The target is a universal stress protein from Paracoccaceae.

Target sequence: MYKHIIVAVDLSHGDAGKALIQKAVQLLDEGGTIRLLHVLEDVPSYIAAELPRDLNDRRKAEVKVELNLLAEGVPATVEPEIRTGAASGQILQCAEDTKADLIMIASHHPNLSDYFIGSTAARVVRHAQCSVLISR

We start from this 94-residue minibinder: MAMFLFKIKDKYVLLVLTDKNLIIVVADSLKLAKAAFKFFKKEYADEYKEAKKNGDANDYEEGETAEFVFSKYKTPKAKKLKKVAKVLEKYLSN

Computed backbone of the complex, before any changes:
């Protein structure tokens, strides 16, 4: 069904990522790829001056380990990727760069019944040029 | 534009076909699916009104399956989305 799927993961909610990857495998065409994307958000400038200079490098290393663990045992081509910046913008740019035909996002707001999704997913849905799947 | 809500097994699926993309929502509960429906009705209010006139949006009643919904709605856009629903049934079933 899809040849290039971006699975956008929020590593602070670990179990949702594995479930979303499993769904991506079910939607993937033979020989297709899953790009497992995490976006490291920038720290506000007023906080950045008080943080270790190597913080981003340490965060990237930790994220790379977690992404590799999520990719283990998946019966498909999974390419971990880390980007830095605003989450929705980087997800959209990744989709454009890789010619993705599906963006998959988990919603993490189960207690906000009057709200559908978070701001990242809403921005992605609003601006994406390819299909978007939102799972909760 | 088209906007259809239906049930596949224990999941609720909302398909929103816009001029740019296809948005697929898979929800674990009817409450969440209705919240998503309300969100997209607001985001695309004018387009939704036209879709309703053209038979390209349903009024979901609890328990309605993809088969039932697409037996009632047979416009070109509804037929296109019926094919999407069939693929989702295959890949979202346990």
């Amino acid at each position: 069904m899809y040849k290039h799927i971006i699975v956008a993961v929020d590593l602070s909610h670990g179990d949702a990522g594995k479930a979303l990857i499993q769904k991506a495998v079910q939607l993937l065409d033979e020989g297709g790829t899953i790009r497992l994307l995490h976006v490291l958000e920038d720290v506000p400038s007023y906080i950045a001056a008080e943080l270790p200079r190597d913080l981003n490098d340490r965060r990237k290393a930790e994220v790379k380990v977690e992404l590799n663990l999520l990719a283990e045992g998946v019966p498909a081509t999974v390419e971990p990727e880390i980007r830095t910046g605003a989450a929705s913008g980087q997800i959209l740019q990744c989709a454009e760069d890789t010619k993705a035909d599906l963006i998959m996002i988990a919603s993490h707001h189960p207690n906000l019944s009057d709200y559908f999704i978070g701001s990242t997913a809403a921005r992605v849905v609003r601006h994406a040029q390819c299909s978007v799947l939102i799972s909760r | 534009m088209a906007m259809f809500l239906f049930k596949i097994k224990d999941k609720y699926v909302l398909l929103v076909l816009t001029d740019k993309n296809l948005i697929i929502v898979v929800a674990d509960s009817l409450k969440l699916a209705k919240a998503a429906f309300k969100f997209f009705k607001k985001e695309y209010a004018d387009e939704y009104k036209e879709a309703k006139k053209n038979g390209d949006a349903n009024d979901y009643e609890e328990g309605e399956t993809a088969e039932f919904v697409f037996s009632k709605y047979k416009t070109p856009k509804a037929k296109k989305l019926k094919k999407v629903a069939k693929v989702l049934e295959k890949y979202l079933s346990n």

Every structure here, and every verdict on whether a mutation helps, harms or preserves binding, is computed rather than measured.

Our first candidate is p.Ile24Trp, and it is predicted to destabilize the complex. Ile24 sits on the binder's third strand, pairing its backbone with target Val132 and Ile134 while its side chain rests on Leu133. With tryptophan, the model finds no convincing placement for the binder. Perhaps the large ring keeps the two strands from lying together. The starting design remains our incumbent, the best so far.

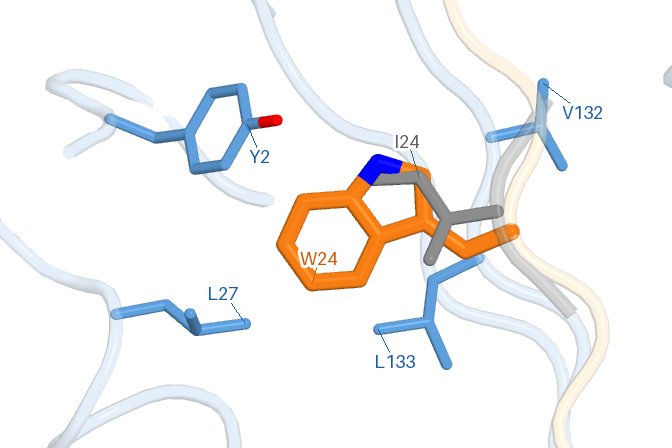
p.Ile24Trp, with the old side chain gray, the new one orange, and target Tyr2, Leu27, Val132 and Leu133 blue. Each close-up shows one of several predicted models, with close polar atoms joined by dashes; the text counts only contacts that most of the models share.

With p.Glu43Tyr, the design is less likely to bind, by the model. Glu43, on the binder's first helix, lies against target Arg126 and forms a salt bridge with it. Tyrosine has no negative charge to offer that arginine, which may be why this candidate cannot be reliably placed. We keep the glutamate.

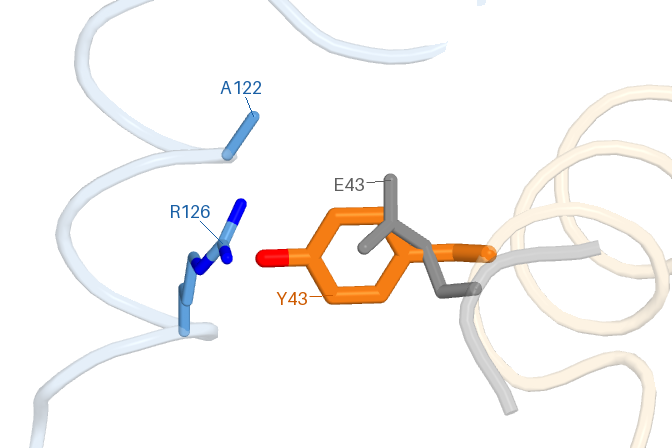
p.Glu43Tyr beside target Ala122 and Arg126.

Next is p.Leu32Gln, which leaves predicted stability about where it was. Leu32, also on the binder's first helix, leans on target Arg136. The glutamine instead hydrogen-bonds to target Ser131, and the whole binder sits differently. So we cannot read this tie as two side chains doing the same job, and the incumbent stays.

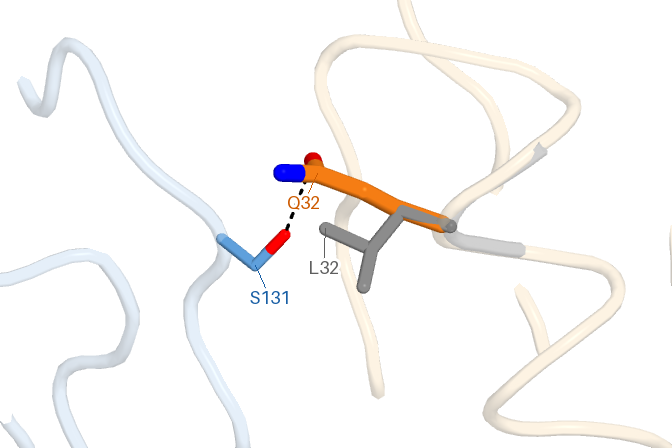
p.Leu32Gln near target Ser131, with the old binder laid onto the new pose.

Back on the strand, p.Ile24Leu is predicted to destabilize the complex. Isoleucine's contact with target Leu133 and the adjoining backbone pairing give way to an uncertain arrangement. Notice that leucine matches isoleucine in size and oiliness. What it lacks is branching next to the backbone, which favors strands, and tryptophan lacks that too. Shape plausibly matters here, and Ile24 stays.

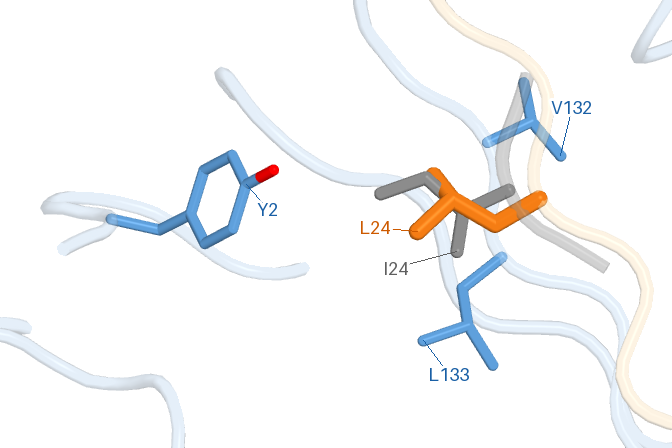
p.Ile24Leu with target Tyr2, Val132 and Leu133.

Now take p.Tyr91Ile, on the binder's fourth helix. By the model, it is less likely to bind than the incumbent. The tyrosine lies across Gln26 and Leu27 on a target helix, whereas the isoleucine candidate has no dependable bound structure. That leaves us no new contacts to explain the loss, and we set it aside.

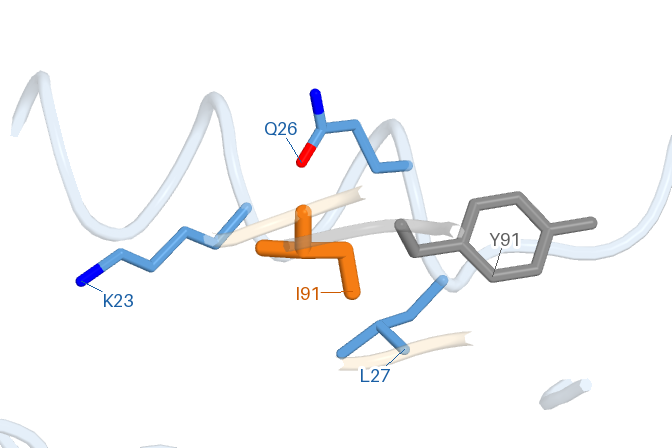
p.Tyr91Ile facing target Lys23, Gln26 and Leu27.

The mutation p.Ile23Thr is also expected to destabilize the complex. Binder Ile23, on the third strand, makes a hydrophobic contact with target Val125; with threonine, the model is unsure where the binder belongs. Threonine keeps the branching but brings a hydroxyl, which may be costly to bury against a valine. The incumbent holds.

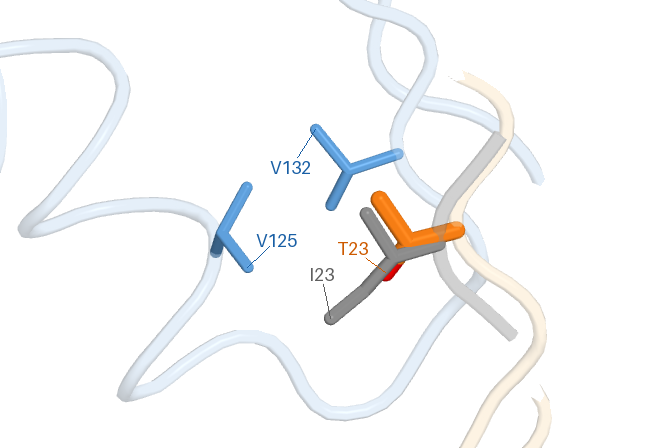
p.Ile23Thr near target Val125 and Val132.

What about p.Ala35Phe? The model makes it less likely to bind. Ala35, on the binder's first helix, only grazes target Phe116, and putting a ring there yields no trustworthy complex. A light contact need not mean spare room, and the phenylalanine probably crowds the target's loop. We keep alanine.

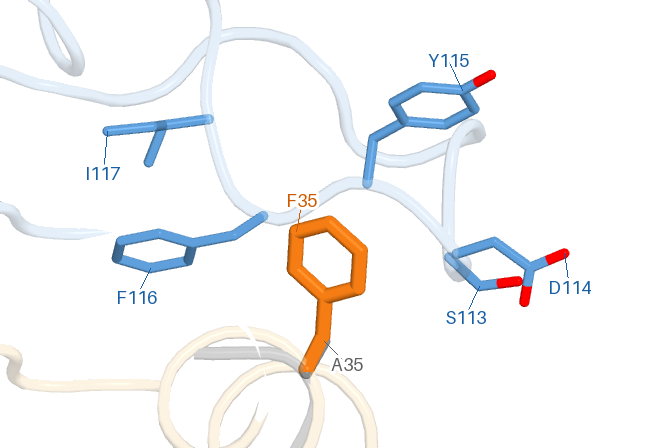
p.Ala35Phe laid onto the earlier design's pose, beside target residues Ser113 through Ile117.

With p.Ile23Ala, the design is about as likely to bind as the incumbent, by the model. Alanine still touches target Val125, while contacts shift around it. Binder Asn21 trades a hydrogen bond to the backbone of target Cys130 for one to Val125. Binder Ala35 and Phe39 pick up target Tyr115 and Ala122, respectively, and binder Phe40 leaves target Phe116. Since a small side chain is tolerated, threonine's trouble was more likely polarity than size. The mutation is not carried forward.

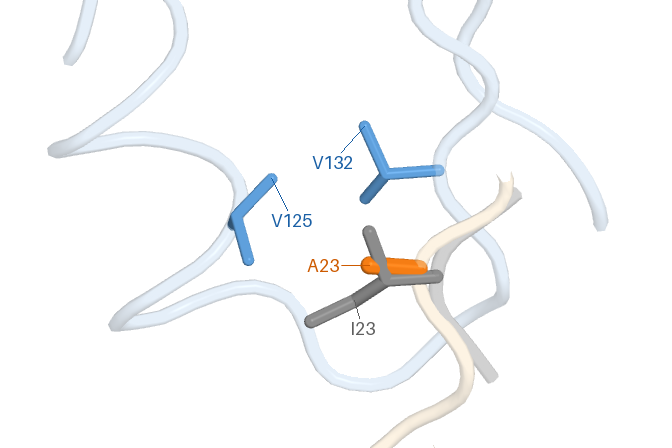
p.Ile23Ala near target Val125 and Val132.

The candidate p.Leu32Trp is predicted to stabilize the complex greatly. Where leucine reached only target Arg136, tryptophan also meets Ser107, Asp114 and Ile117, and hydrogen-bonds to the backbone of Phe116. Its broad ring, carrying an NH donor, seems well suited to a site that mixes nonpolar surface with available backbone.

The neighbors adjust too. Binder Lys31 gains contact with target Asp114 and Tyr115, and binder Ala35 with that same tyrosine, while binder Val25, Ala36 and Phe39 let go of target Phe116. This becomes the incumbent, and we build on Trp32.

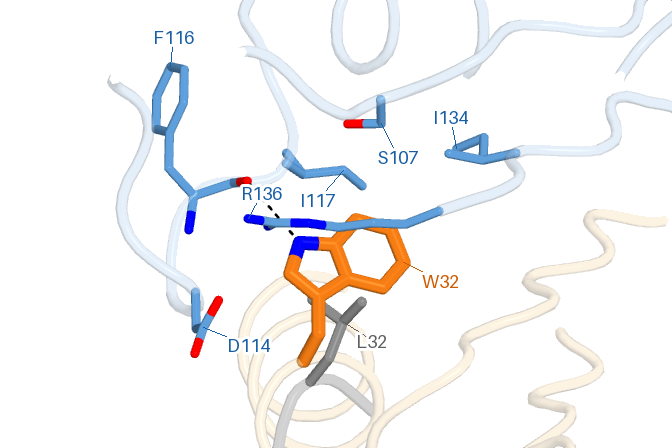
p.Leu32Trp among target Ser107, Asp114, Phe116, Ile117, Ile134 and Arg136.

On that background, p.Asp28Glu makes no real difference to predicted stability. This binder loop residue hydrogen-bonds to target Arg136, backbone to backbone, and either acid keeps that bond. A slightly longer side chain presumably matters little to a main-chain interaction. We stay with Asp28.

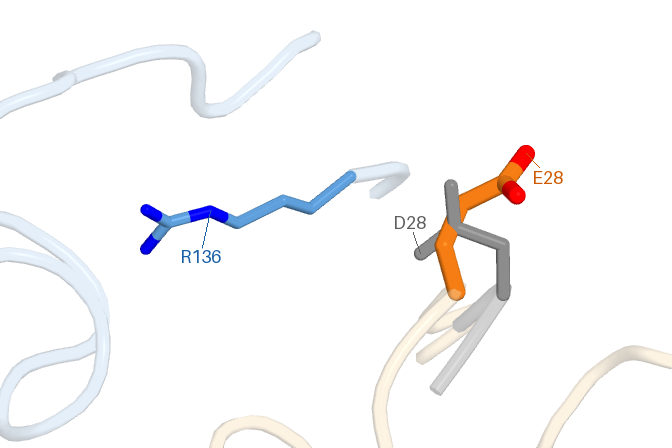
p.Asp28Glu next to target Arg136.

Another exchange of acids, p.Glu43Asp, leaves the design less likely to bind, by the model. Aspartate keeps the salt bridge to target Arg126 but no longer nestles against it. Elsewhere, binder Lys31 loses target Asp114 and Tyr115, although binder Trp32, Ala36 and Phe39 gain packing against target Phe116. Charge alone appears insufficient, and glutamate's extra reach may be what seats the helix. Glu43 stays.

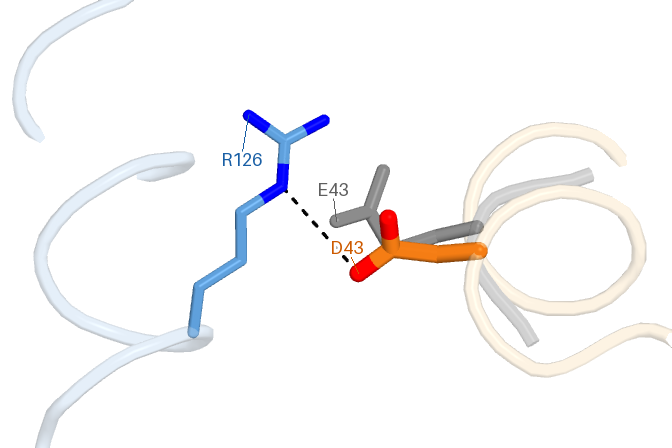
p.Glu43Asp next to target Arg126.

We come to p.Tyr91Val, for which the prediction is a large stabilization of the complex. In the incumbent, Tyr91 touches target Gln26 and Leu27, and its backbone hydrogen-bonds to Gln26. Valine gives up that bond, keeps both contacts and adds target Lys23. Farther off, the backbone of binder Leu22 gains a hydrogen bond to target Ser131, and binder Asp28 and Phe39 settle against target Arg136 and Arg126, respectively. Binder Asn21 loses its bond to target Ala128, and binder Lys31 its salt bridge to target Asp114.

A compact side chain may let the helices fit more closely. Why, then, did isoleucine fare poorly? Its extra carbon might interfere, but it was tried without Trp32, so the comparison is not clean. The incumbent now carries Trp32 and Val91.

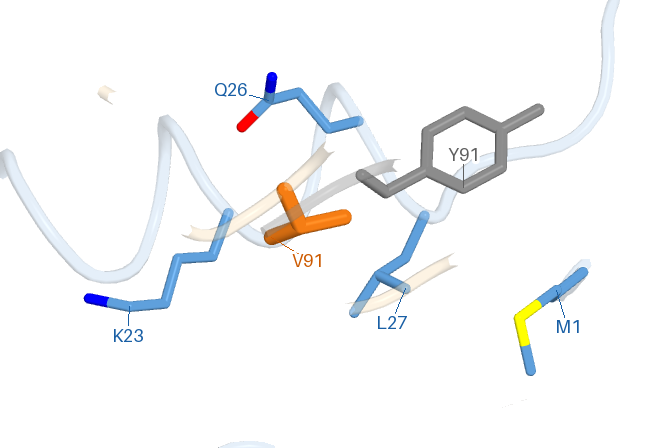
p.Tyr91Val with target Met1, Lys23, Gln26 and Leu27.

Next, p.Trp32Ile is predicted to destabilize this complex. The incumbent's tryptophan spans target Ser107, Asp114, Ile117, Ile134 and Arg136. Isoleucine retains only Arg136 and cannot make the hydrogen bond to target Phe116. Binder Ala36 and Phe39 return to that phenylalanine, but apparently do not compensate. Being hydrophobic does not seem enough here, so we keep Trp32.

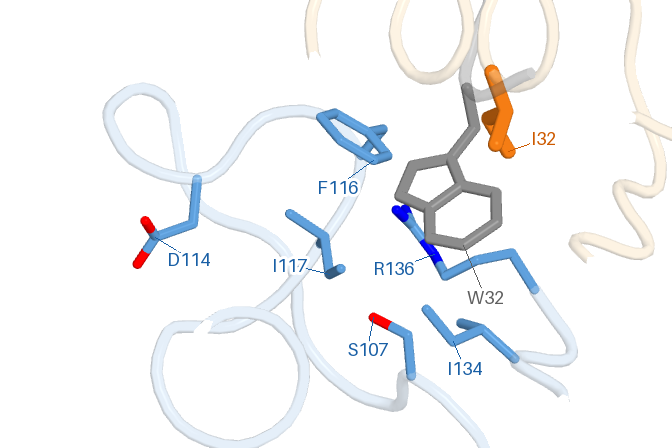
p.Trp32Ile among target Ser107, Asp114, Phe116, Ile117, Ile134 and Arg136.

Put a charge there, with p.Trp32Glu, and the model again finds binding less likely. Glutamate touches target Arg136 and forms a salt bridge with it, but the ring's other contacts vanish. Binder Asp28 also loses its backbone bond and packing with that arginine. The new ion pair looks like a poor trade for a filled site, and the incumbent stands.

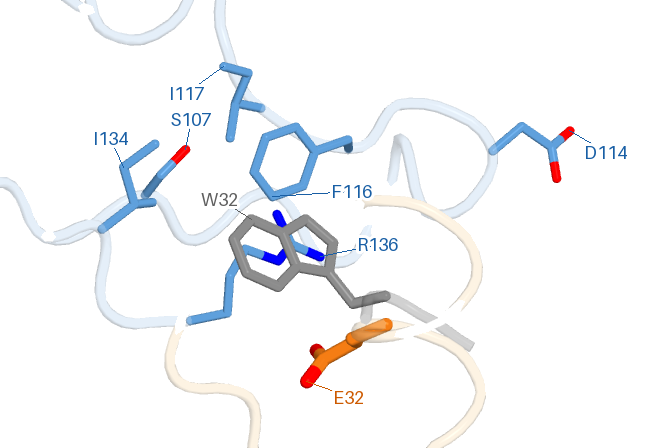
p.Trp32Glu among target Ser107, Asp114, Phe116, Ile117, Ile134 and Arg136.

The candidate p.Asp28Trp is predicted to destabilize the complex severely. Binder Asp28 now both pairs with the backbone of target Arg136 and rests against it; with tryptophan, no credible bound arrangement emerges. Glutamate was tolerated earlier, so the cause could be bulk, lost charge or both. We keep the aspartate.

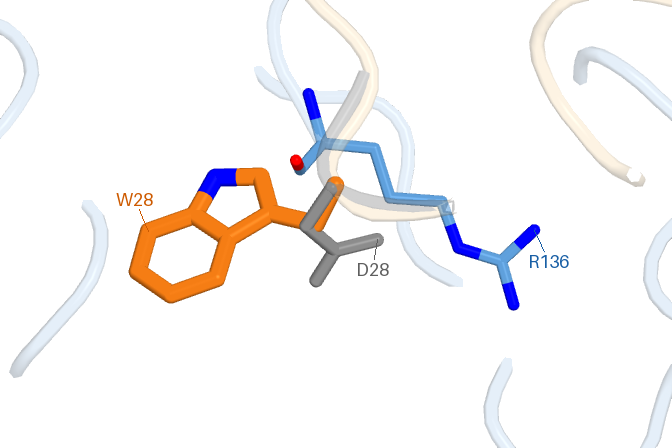
p.Asp28Trp laid onto the earlier design's pose, beside target Arg136.

With p.Trp32Pro, the design is far less likely to bind, by the model, which cannot settle on a position for it. Proline removes the ring that reached from the target's Asp114 loop to Arg136. It also lacks a backbone NH and may distort the binder's first helix, which could explain a steeper fall than with isoleucine or glutamate. Trp32 remains.

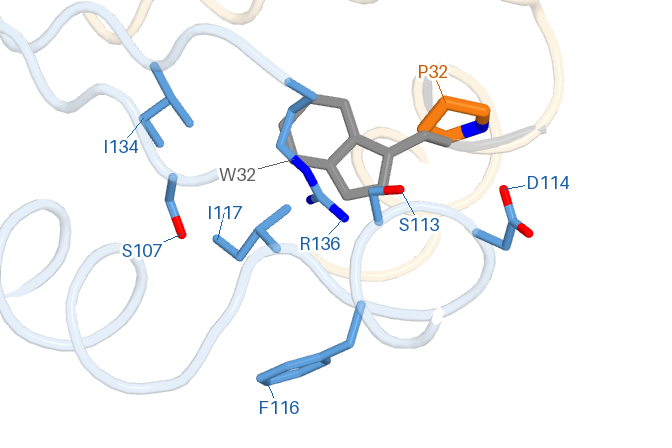
p.Trp32Pro among target residues including Ser107, Asp114, Phe116, Ile117 and Arg136.

Turning to p.Asn21Glu, we see a large predicted destabilization. Asn21, in the loop before the binder's third strand, touches target Cys130 and hydrogen-bonds to its backbone. Glutamate instead forms a salt bridge with target Lys23 and a hydrogen bond with Ser135, with the binder docked differently. Asparagine's amide can donate a hydrogen bond and a carboxylate cannot, which may be why the original arrangement is lost. The incumbent is unchanged.

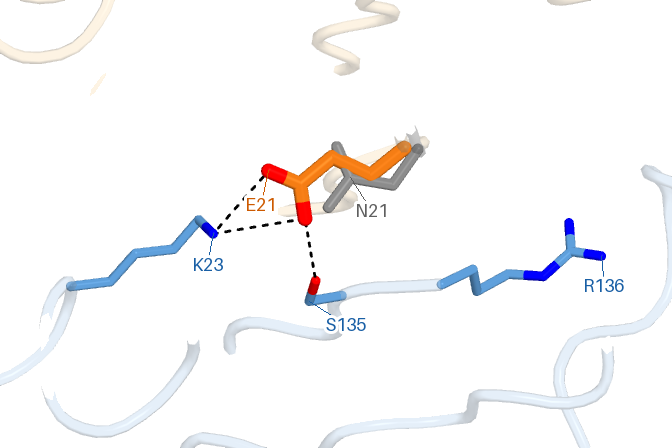
p.Asn21Glu with target Lys23, Ser135 and Arg136, the old binder laid onto the new pose.

The best design overall is therefore p.Leu32Trp + p.Tyr91Val. It has a confidently modelled interface and is far more likely to bind than the start, by the model.

Its sequence is: MAMFLFKIKDKYVLLVLTDKNLIIVVADSLKWAKAAFKFFKKEYADEYKEAKKNGDANDYEEGETAEFVFSKYKTPKAKKLKKVAKVLEKVLSN

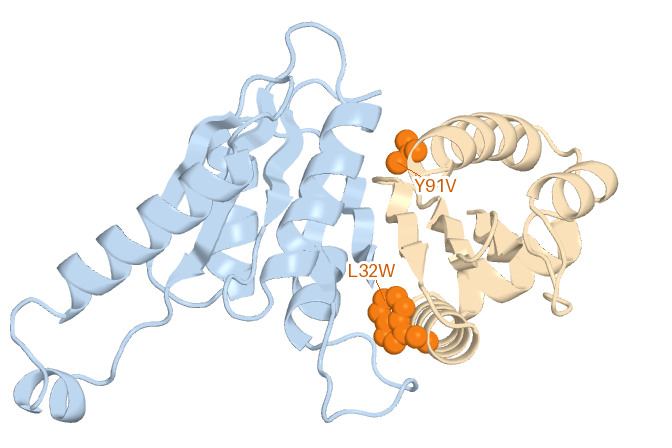
The whole final complex, with the target pale blue, the binder pale orange, and binder Trp32 and Val91 as orange spheres.

So what does this target want from a binder? The predictions favor a strand whose backbone, through binder Leu22, Ile24, Val26 and the following Asp28, pairs with target Val132, Ile134 and Arg136. Along that stretch of the binder, they favor asparagine at 21, a nonpolar residue at 23, where alanine will do, isoleucine at 24, and either acid at 28.

On the binder's helices, they favor tryptophan at 32, filling the site between the target's loop and strand and bonding to the backbone of Phe116. Glutamate at 43 offers target Arg126 both charge and reach, and compact valine at 91 fits against target Lys23, Gln26 and Leu27.

They argue against large rings at binder positions 24, 28, 35 and 43, threonine at 23, glutamate at 21, and giving up Trp32, above all for proline. And they ask for care with mutations that look conservative: leucine at 24 and aspartate at 43 are both predicted to weaken binding.